The target is a GIY-YIG domain-containing protein from Gammaproteobacteria.

Target sequence: MRNSNLETKIYDVYWEGPYSLDIITQDKDRDIAKEWHCLYQIYGDHPTYGRDVLLYIGKTERDIMKRLSEHYNRFSNQCDEVKVFLASFGEFTSWKEMRDRNYDPISKDNTELNAIESLLIYAHQPAYNIMSLSSNKFDNLNFRIFNTGRRKSLMPEISTQFYRDDRGFAE

Starting minibinder sequence: GKKTIYLTASPARLEIEGDKFTLFPDGDEVEVEVSWNPEEGEYELEASLFEYFEKRDDKLLYLATVAYIQYYADQNNVFPGEQ

This is the structural model for those sequences.
């Protein structure tokens, strides 16, 4: 079977943090979250899984501070120290862009962001995510993510191929 | 002891002994110089190594090298890293 119709895309997902959710959602450090930040991880204490647990992975196409504020009340009621890590991503097409680690979010396809979030959630099973935990929304996609920077608990490399033994081959 | 990490999408391997990293891309041997950046809280490759990958246009090898060095250094406290 030929696989020439689908190329494996390679994404760099660059993480920065930690930031206190309380501080980042207030005006105290307004220039932390940038327009290119479109993915986030939330960590905190979990009544069952222990301390400093990956609680949630999410995305936003627009205002990440507004999105994080929507999570604030939920997570601030659950534990005392809620930490956030922020990420941007890029398909590695330019060495200049890679060196700057400052991927332009306007160039992002909403489909790409959705797929990357889904693979991150599926691979890491965050405690409070609901969608993408049992359903693989990337079965018809072929891509690979490298988590770089302050990736915290995330794996350094994940791929749609890790979860499909026979992608494009015999069953 | 000496550790070997085989990179997933390449015949390359990364050998680690103490705080020394050596990359074996495709038959060559490249010493990987890294440093801890306390301001960013991350491990960085030296600029000359970045130029090595850029000249070869080997984006996959570059990203794999960076990600696994950061992963290994975090797991083993190879540099004066922070929690």
């Amino acid at each position: 079977m030929r696989n020439s119709n689908l190329e494996t895309k390679i994404y760099d997902v660059y993480w920065e943090g930690p930031y206190s959710l309380d501080i980042i959602t207030q005006d105290k450090d307004r220039d932390i979250a940038k327009e290119w930040h479109c993915l986030y991880q939330i960590y905190g204490d979990h009544p069952t899984y222990g301390r400093d647990v990956l609680l949630y992975i999410g995305k936003t196409e627009r205002d990440i501070m507004k999105r994080l504020s929507e999570h604030y009340n939920r997570f601030s009621n659950q534990c005392d120290e809620v930490k956030v890590f922020l990420a941007s991503f890029g398909e590695f097409t330019s060495w200049k862009e890679m060196r700057d680690r400052n991927y332009d979010p306007i160039s992002k396809d909403n489909t790409e962001l959705n797929a990357i979030e889904s693979l991150l959630i599926y691979a890491h099973q965050p405690a409070y995510n609901i969608m993408s935990l049992s359903s693989n929304k990337f079965d018809n996609l072929n891509f690979r993510i490298f988590n770089t920077g302050r990736r915290k608990s995330l794996m350094p490399e994940i791929s749609t191929q890790f979860y499909r033994d026979d992608r494009g081959f015999a069953e | 002891g000496k550790k070997t990490i085989y990179l997933t999408a390449s015949p390359a391997r990364l050998e680690i002994e103490g705080d020394k990293f050596t990359l074996f891309p495709d038959g060559d041997e490249v010493e990987v110089e890294v440093s801890w950046n306390p301001e960013e809280g991350e491990y960085e490759l030296e600029a000359s190594l970045f130029e090595y990958f850029e000249k070869r246009d080997d984006k996959l090898l570059y990203l794999a090298t960076v990600a696994y060095i950061q992963y290994y250094a975090d797991q083993n406290n190879v540099f004066p890293g922070e929690q």

All structures and binding outcomes described here are computed rather than measured.

## Variant 1: F50P

F50P gives no change in predicted binding. In binder helix 1, F50 rests against target W95, M98 and R99. Proline only grazes W95, and binder D57 loses its hydrogen bond to that residue. These losses carry no evident cost, which suggests that the phenyl ring is dispensable. The starting design remains the current lead.

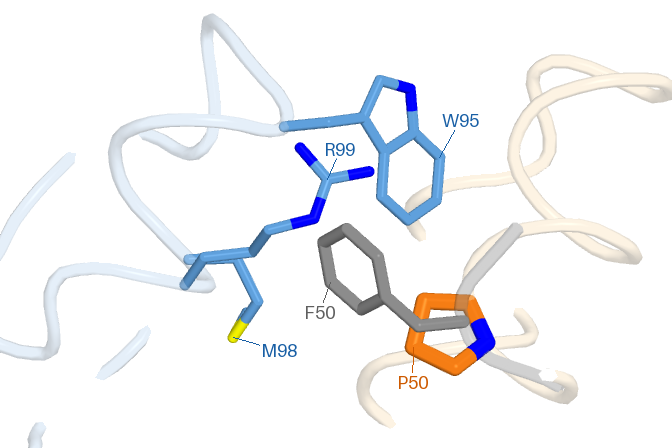
F50P beside target W95, M98 and R99, with the old side chain gray, the new one orange and target residues blue. The close-ups each come from a single predicted structure, whose polar contacts are dashed; the text goes by what most predictions agree on, which may be fewer bonds.

## Variant 2: Q70E and D74E

With Q70E and D74E, predicted binding improves. Both helix 2 positions keep their partners: residue 70 hydrogen-bonds to the backbone of target G149, and residue 74 forms a salt bridge with target R151. Added negative charge or longer reach may suit this basic loop, but neither change is tested alone. Both carry forward.

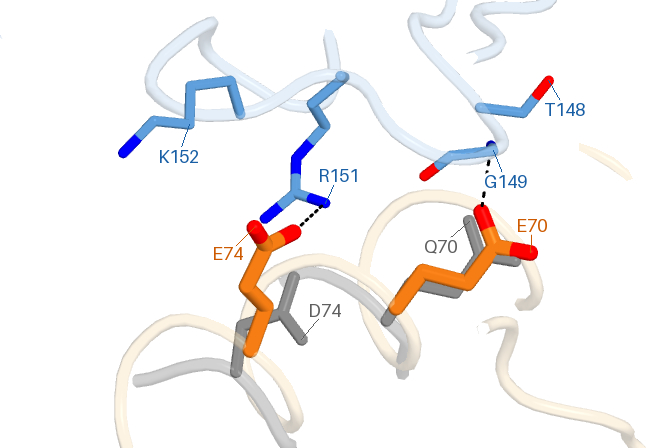
Q70E and D74E beside target T148, G149, R151 and K152.

## Variant 3: A64E

Modelling places A64E level with the current lead. Like alanine, the glutamate in helix 2 lies against target F146. It adds a salt bridge to target R144 but also approaches the negative charge of target E157, so attraction and repulsion may cancel. A64 stays.

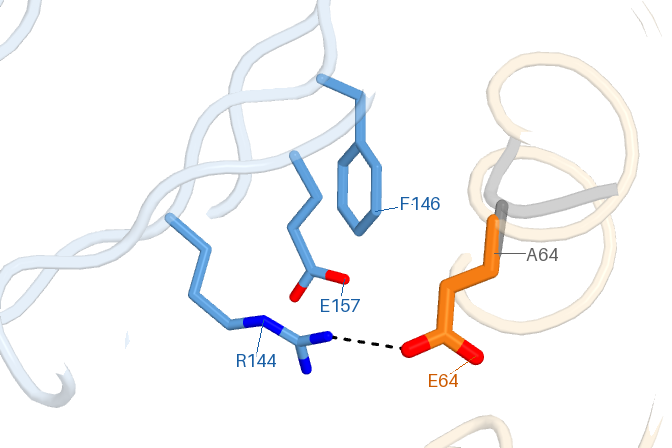
A64E beside target R144, F146 and E157.

## Variant 4: Y62D and V66L

Y62D and V66L make a far worse predicted binder. In the current lead, Y62 sits against target W95 and M98, while V66 brushes target R101 and T148. The variant cannot be placed reliably on the target, so its contacts are unknown. Putting a charge beside nonpolar residues is a plausible cause, although the larger leucine may contribute. Neither change is kept.

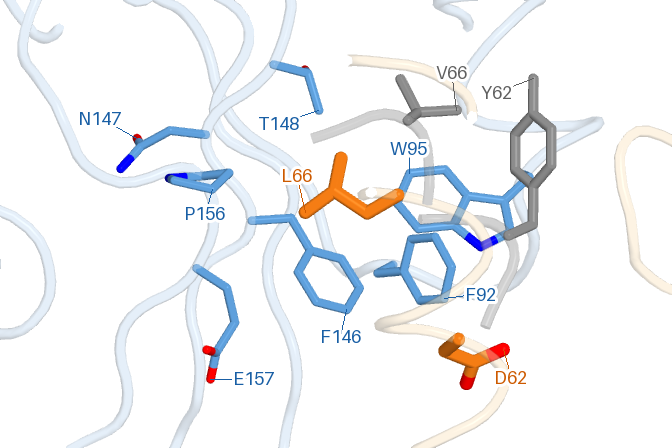
Y62D and V66L with target F92, W95, F146, N147, T148, P156 and E157.

## Variant 5: F53A

For F53A, the takeaway is that predicted binding improves. Alanine in helix 1 still touches target W95, and elsewhere target R150 gains packing from binder W36 and a salt bridge from binder E74. Removing the bulky ring may let the binder settle more favorably. A53 joins the current lead.

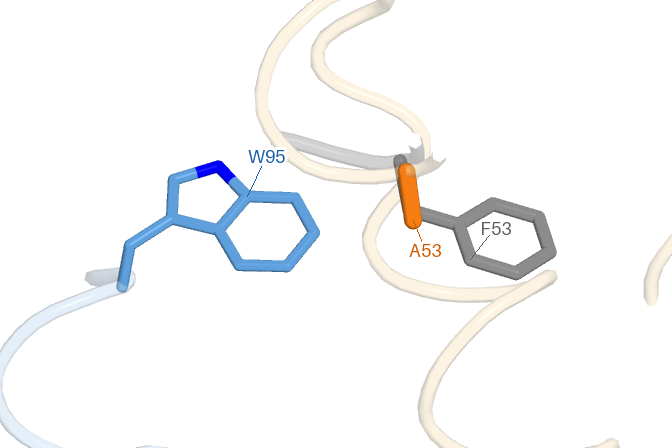
F53A beside target W95.

## Variant 6: Y71W and E82A

The prediction for Y71W with E82A puts the pair above the current lead. Tryptophan retains the packing against target R151 and P156, though a backbone hydrogen bond to R151 disappears. Binder loop residue 82, previously without a steady partner, now makes a backbone hydrogen bond to target R150. The broader ring, the new bond or both could account for the gain, and both changes carry forward.

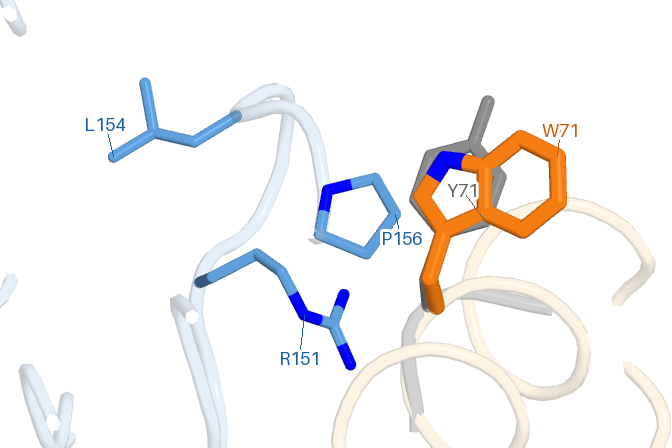
Y71W beside target R151, L154 and P156.

## Variant 7: F50M and Y62I

F50M and Y62I yield a much poorer predicted binder. Both positions lose touch with target M98, and residue 50 also loses target R99. Binder V66 gains contact with target W95, but binder A53 and E54 leave it, and the E54 salt bridge to R99 breaks. Since position 50 tolerates proline, Y62I is the likelier cause, though this pair cannot prove it. Both are dropped.

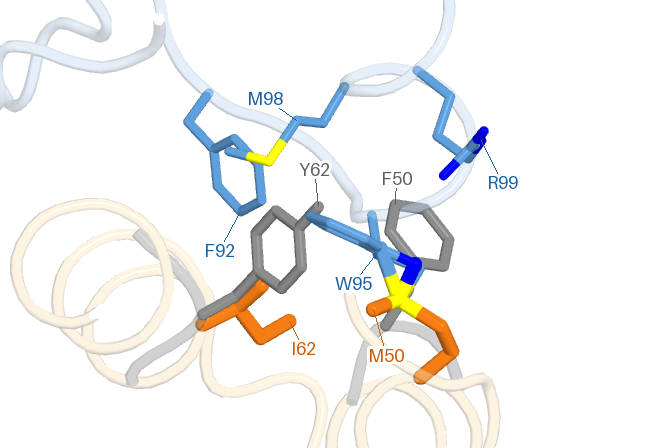
F50M and Y62I beside target F92, W95, M98 and R99.

## Variant 8: V66D

With V66D, predicted binding deteriorates sharply. Valine in helix 2 nestles against target T148, whereas aspartate forms a salt bridge with target R101. Meanwhile, binder Y62, E74 and Q75 lose their respective contacts with target F92, R150 and K152. The new ion pair probably cannot repay these losses and the cost of drawing a carboxylate out of water. V66 stays.

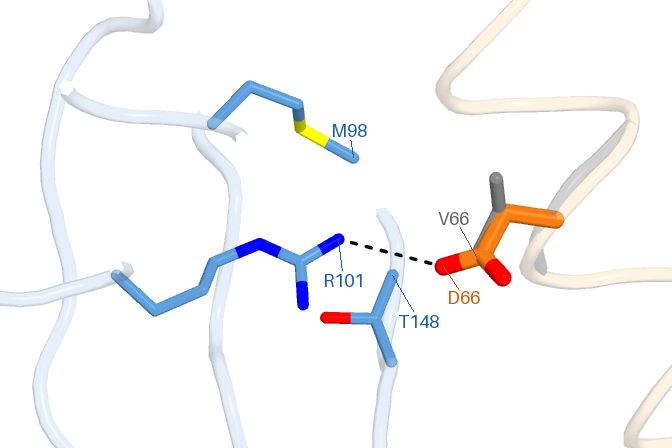
V66D beside target M98, R101 and T148.

## Variant 9: Y62I and W71Y

Modelling places Y62I with W71Y far below the current lead. Y71 still meets target R151 and P156, and I62 touches target F92 and W95 but again misses M98. Binder V66 picks up M98, while binder A53 and D57 lose target W95 and binder E54 loses target R99. Both variants containing Y62I fall steeply, suggesting that a short, branched side chain cannot replace this ring, although undoing W71 may also cost something. Neither change is kept.

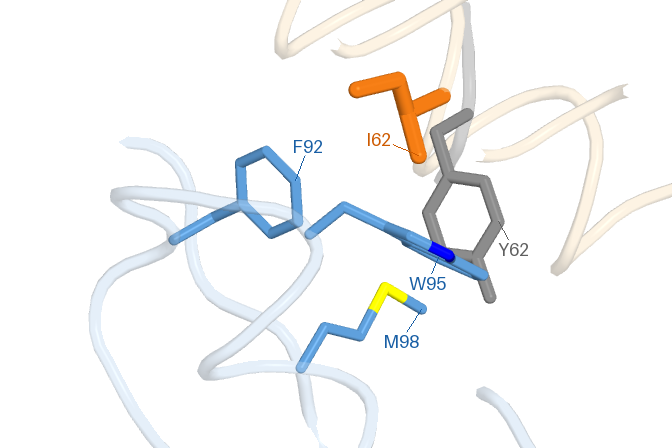
Y62I beside target F92, W95 and M98.

## Variant 10: E70D

E70D gives a far worse predicted binder. Aspartate keeps the hydrogen bond to the backbone of target G149 and presses against that residue, but the backbone hydrogen bond to target R151 is lost. Binder Y62 also leaves target F92, while binder T8 gains a hydrogen bond to target E157. Because the charge is unchanged, length probably matters: the shorter side chain may pull helix 2 out of position. E70 stays.

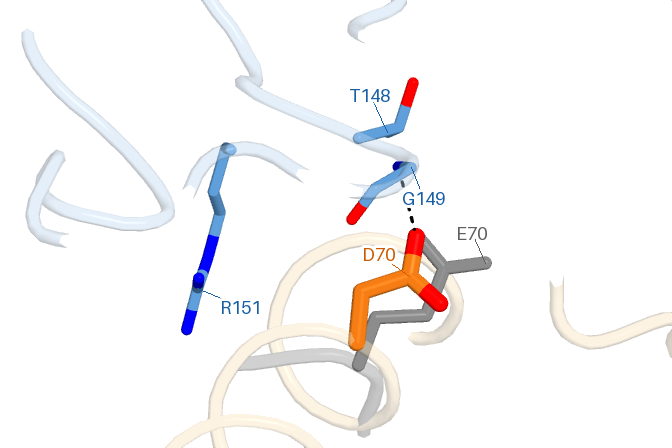
E70D beside target T148, G149 and R151.

## Variant 11: D57V and W71M

For D57V with W71M, computed binding deteriorates greatly. In the current lead, loop residue D57 hydrogen-bonds to target W95, and W71 covers target R151 and P156. No dependable bound structure emerges for the variant. Valine has no polar side-chain group and methionine has no flat ring, so either could be responsible. Both are discarded.

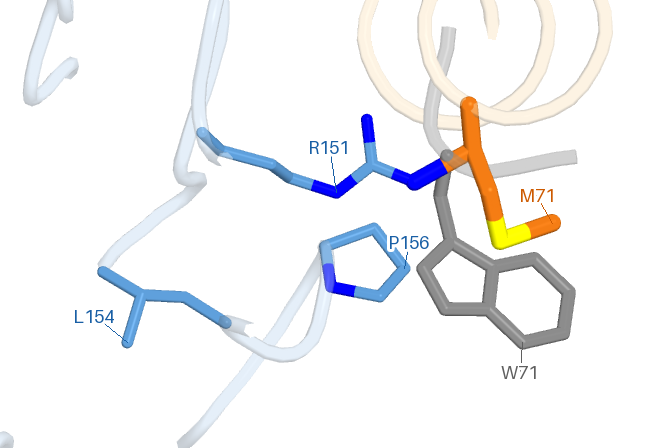
W71M with target R151, L154 and P156.

## Variant 12: E74W

The prediction for E74W falls below the current lead. Tryptophan lies against target R150 where glutamate forms a salt bridge. Binder W36, V66 and E70 also lose their respective contacts with target R150, T148 and R151. An opposite charge seems to serve better here than aromatic bulk, and E74 stays.

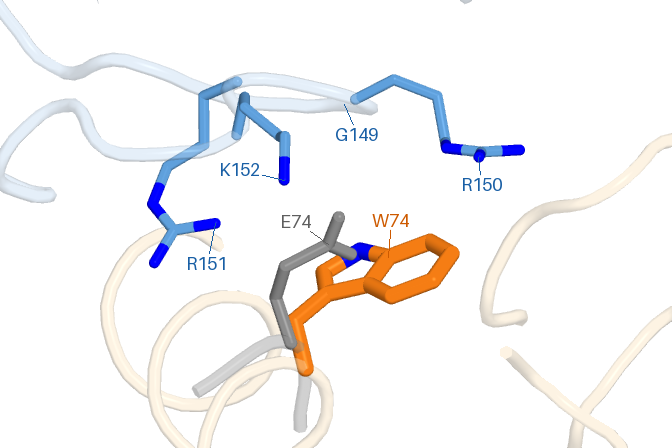
E74W beside target G149, R150, R151 and K152.

## Variant 13: A53F and K59A

A53F and K59A make a much weaker predicted binder, with no trustworthy placement on the target. In the current lead, A53 touches target W95, and K59 extends along target F92, T93 and W95. Earlier leads accommodate F53, so losing the long lysine side chain is the more likely problem, though its effect is not isolated. Neither change is kept.

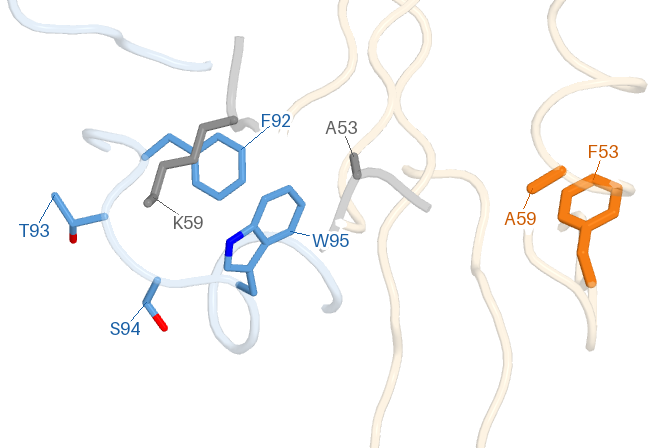
A53F and K59A laid onto the earlier design's pose, beside target F92, T93, S94 and W95.

## Variant 14: G41E and F50E

With G41E and F50E, predicted binding holds steady. Strand residue 41 only skims target G17 and R150 in either form. E50 gives up target M98 but stays against W95 and R99, adding a salt bridge to the latter. Binder T8 gains a hydrogen bond to target E157, and binder K59 loses target T93. The result fits a tolerant position 50, and the current lead is unchanged.

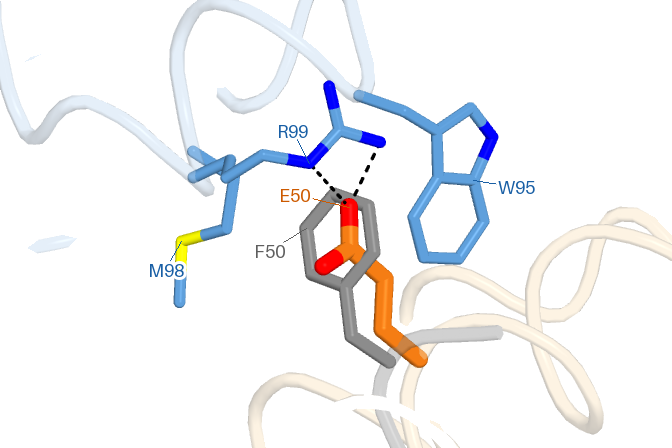
F50E beside target W95, M98 and R99.

## Variant 15: D58V

Modelling puts D58V far below the current lead and finds no reliable bound arrangement. D58 has only marginal contact with target W95, so the contacts do not explain the loss. Aspartate may help shape the binder loop leading into helix 2. D58 stays.

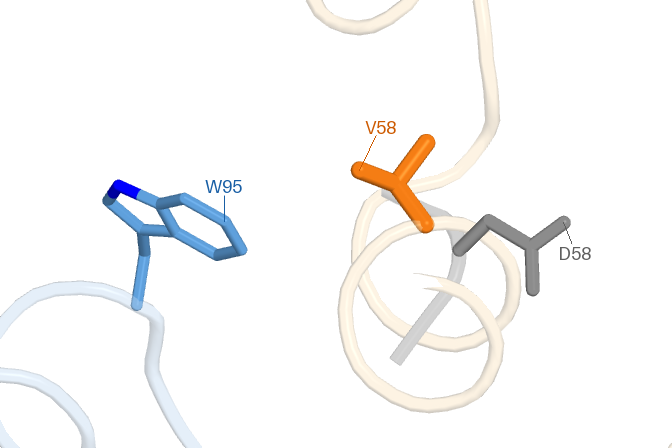
D58V with target W95.

## The resulting design

The best design overall is variant 6, which carries F53A, Q70E, Y71W, D74E and E82A. It is predicted to bind far better than the start, and its interface is modelled with confidence.

Final sequence: GKKTIYLTASPARLEIEGDKFTLFPDGDEVEVEVSWNPEEGEYELEASLFEYAEKRDDKLLYLATVAYIEWYAEQNNVFPGAQ

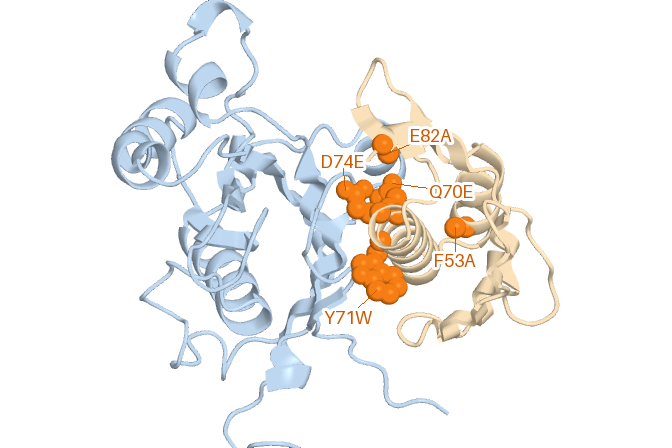
The final complex, with the target pale blue, the binder pale orange and side chains that differ from the start as orange spheres.

## What the target wants

The predictions favor a binder whose helix 2 spans the nonpolar patch at target F92, W95 and M98 and the basic loop around target R150 and R151. Between them, binder L60, L63, A64 and A67 cover target F146, though of these only position 64 is varied.

At the nonpolar patch, the favored binder has a small residue at 53 and, judging from paired changes, an aromatic ring at 62 and a long side chain at 59. At the basic loop, it has glutamates at 70 and 74, with tryptophan at 71 and alanine at 82 favored as a pair. It also keeps a nonpolar valine at 66 and the loop aspartates at 57 and 58, with firmer evidence for D58. Position 50 appears permissive.

The predictions argue against aspartate at 66 or 70, tryptophan at 74, valine at 58 and, probably, removing the ring at 62. They also give no reason to add a salt bridge if it brings like charges together or displaces existing packing.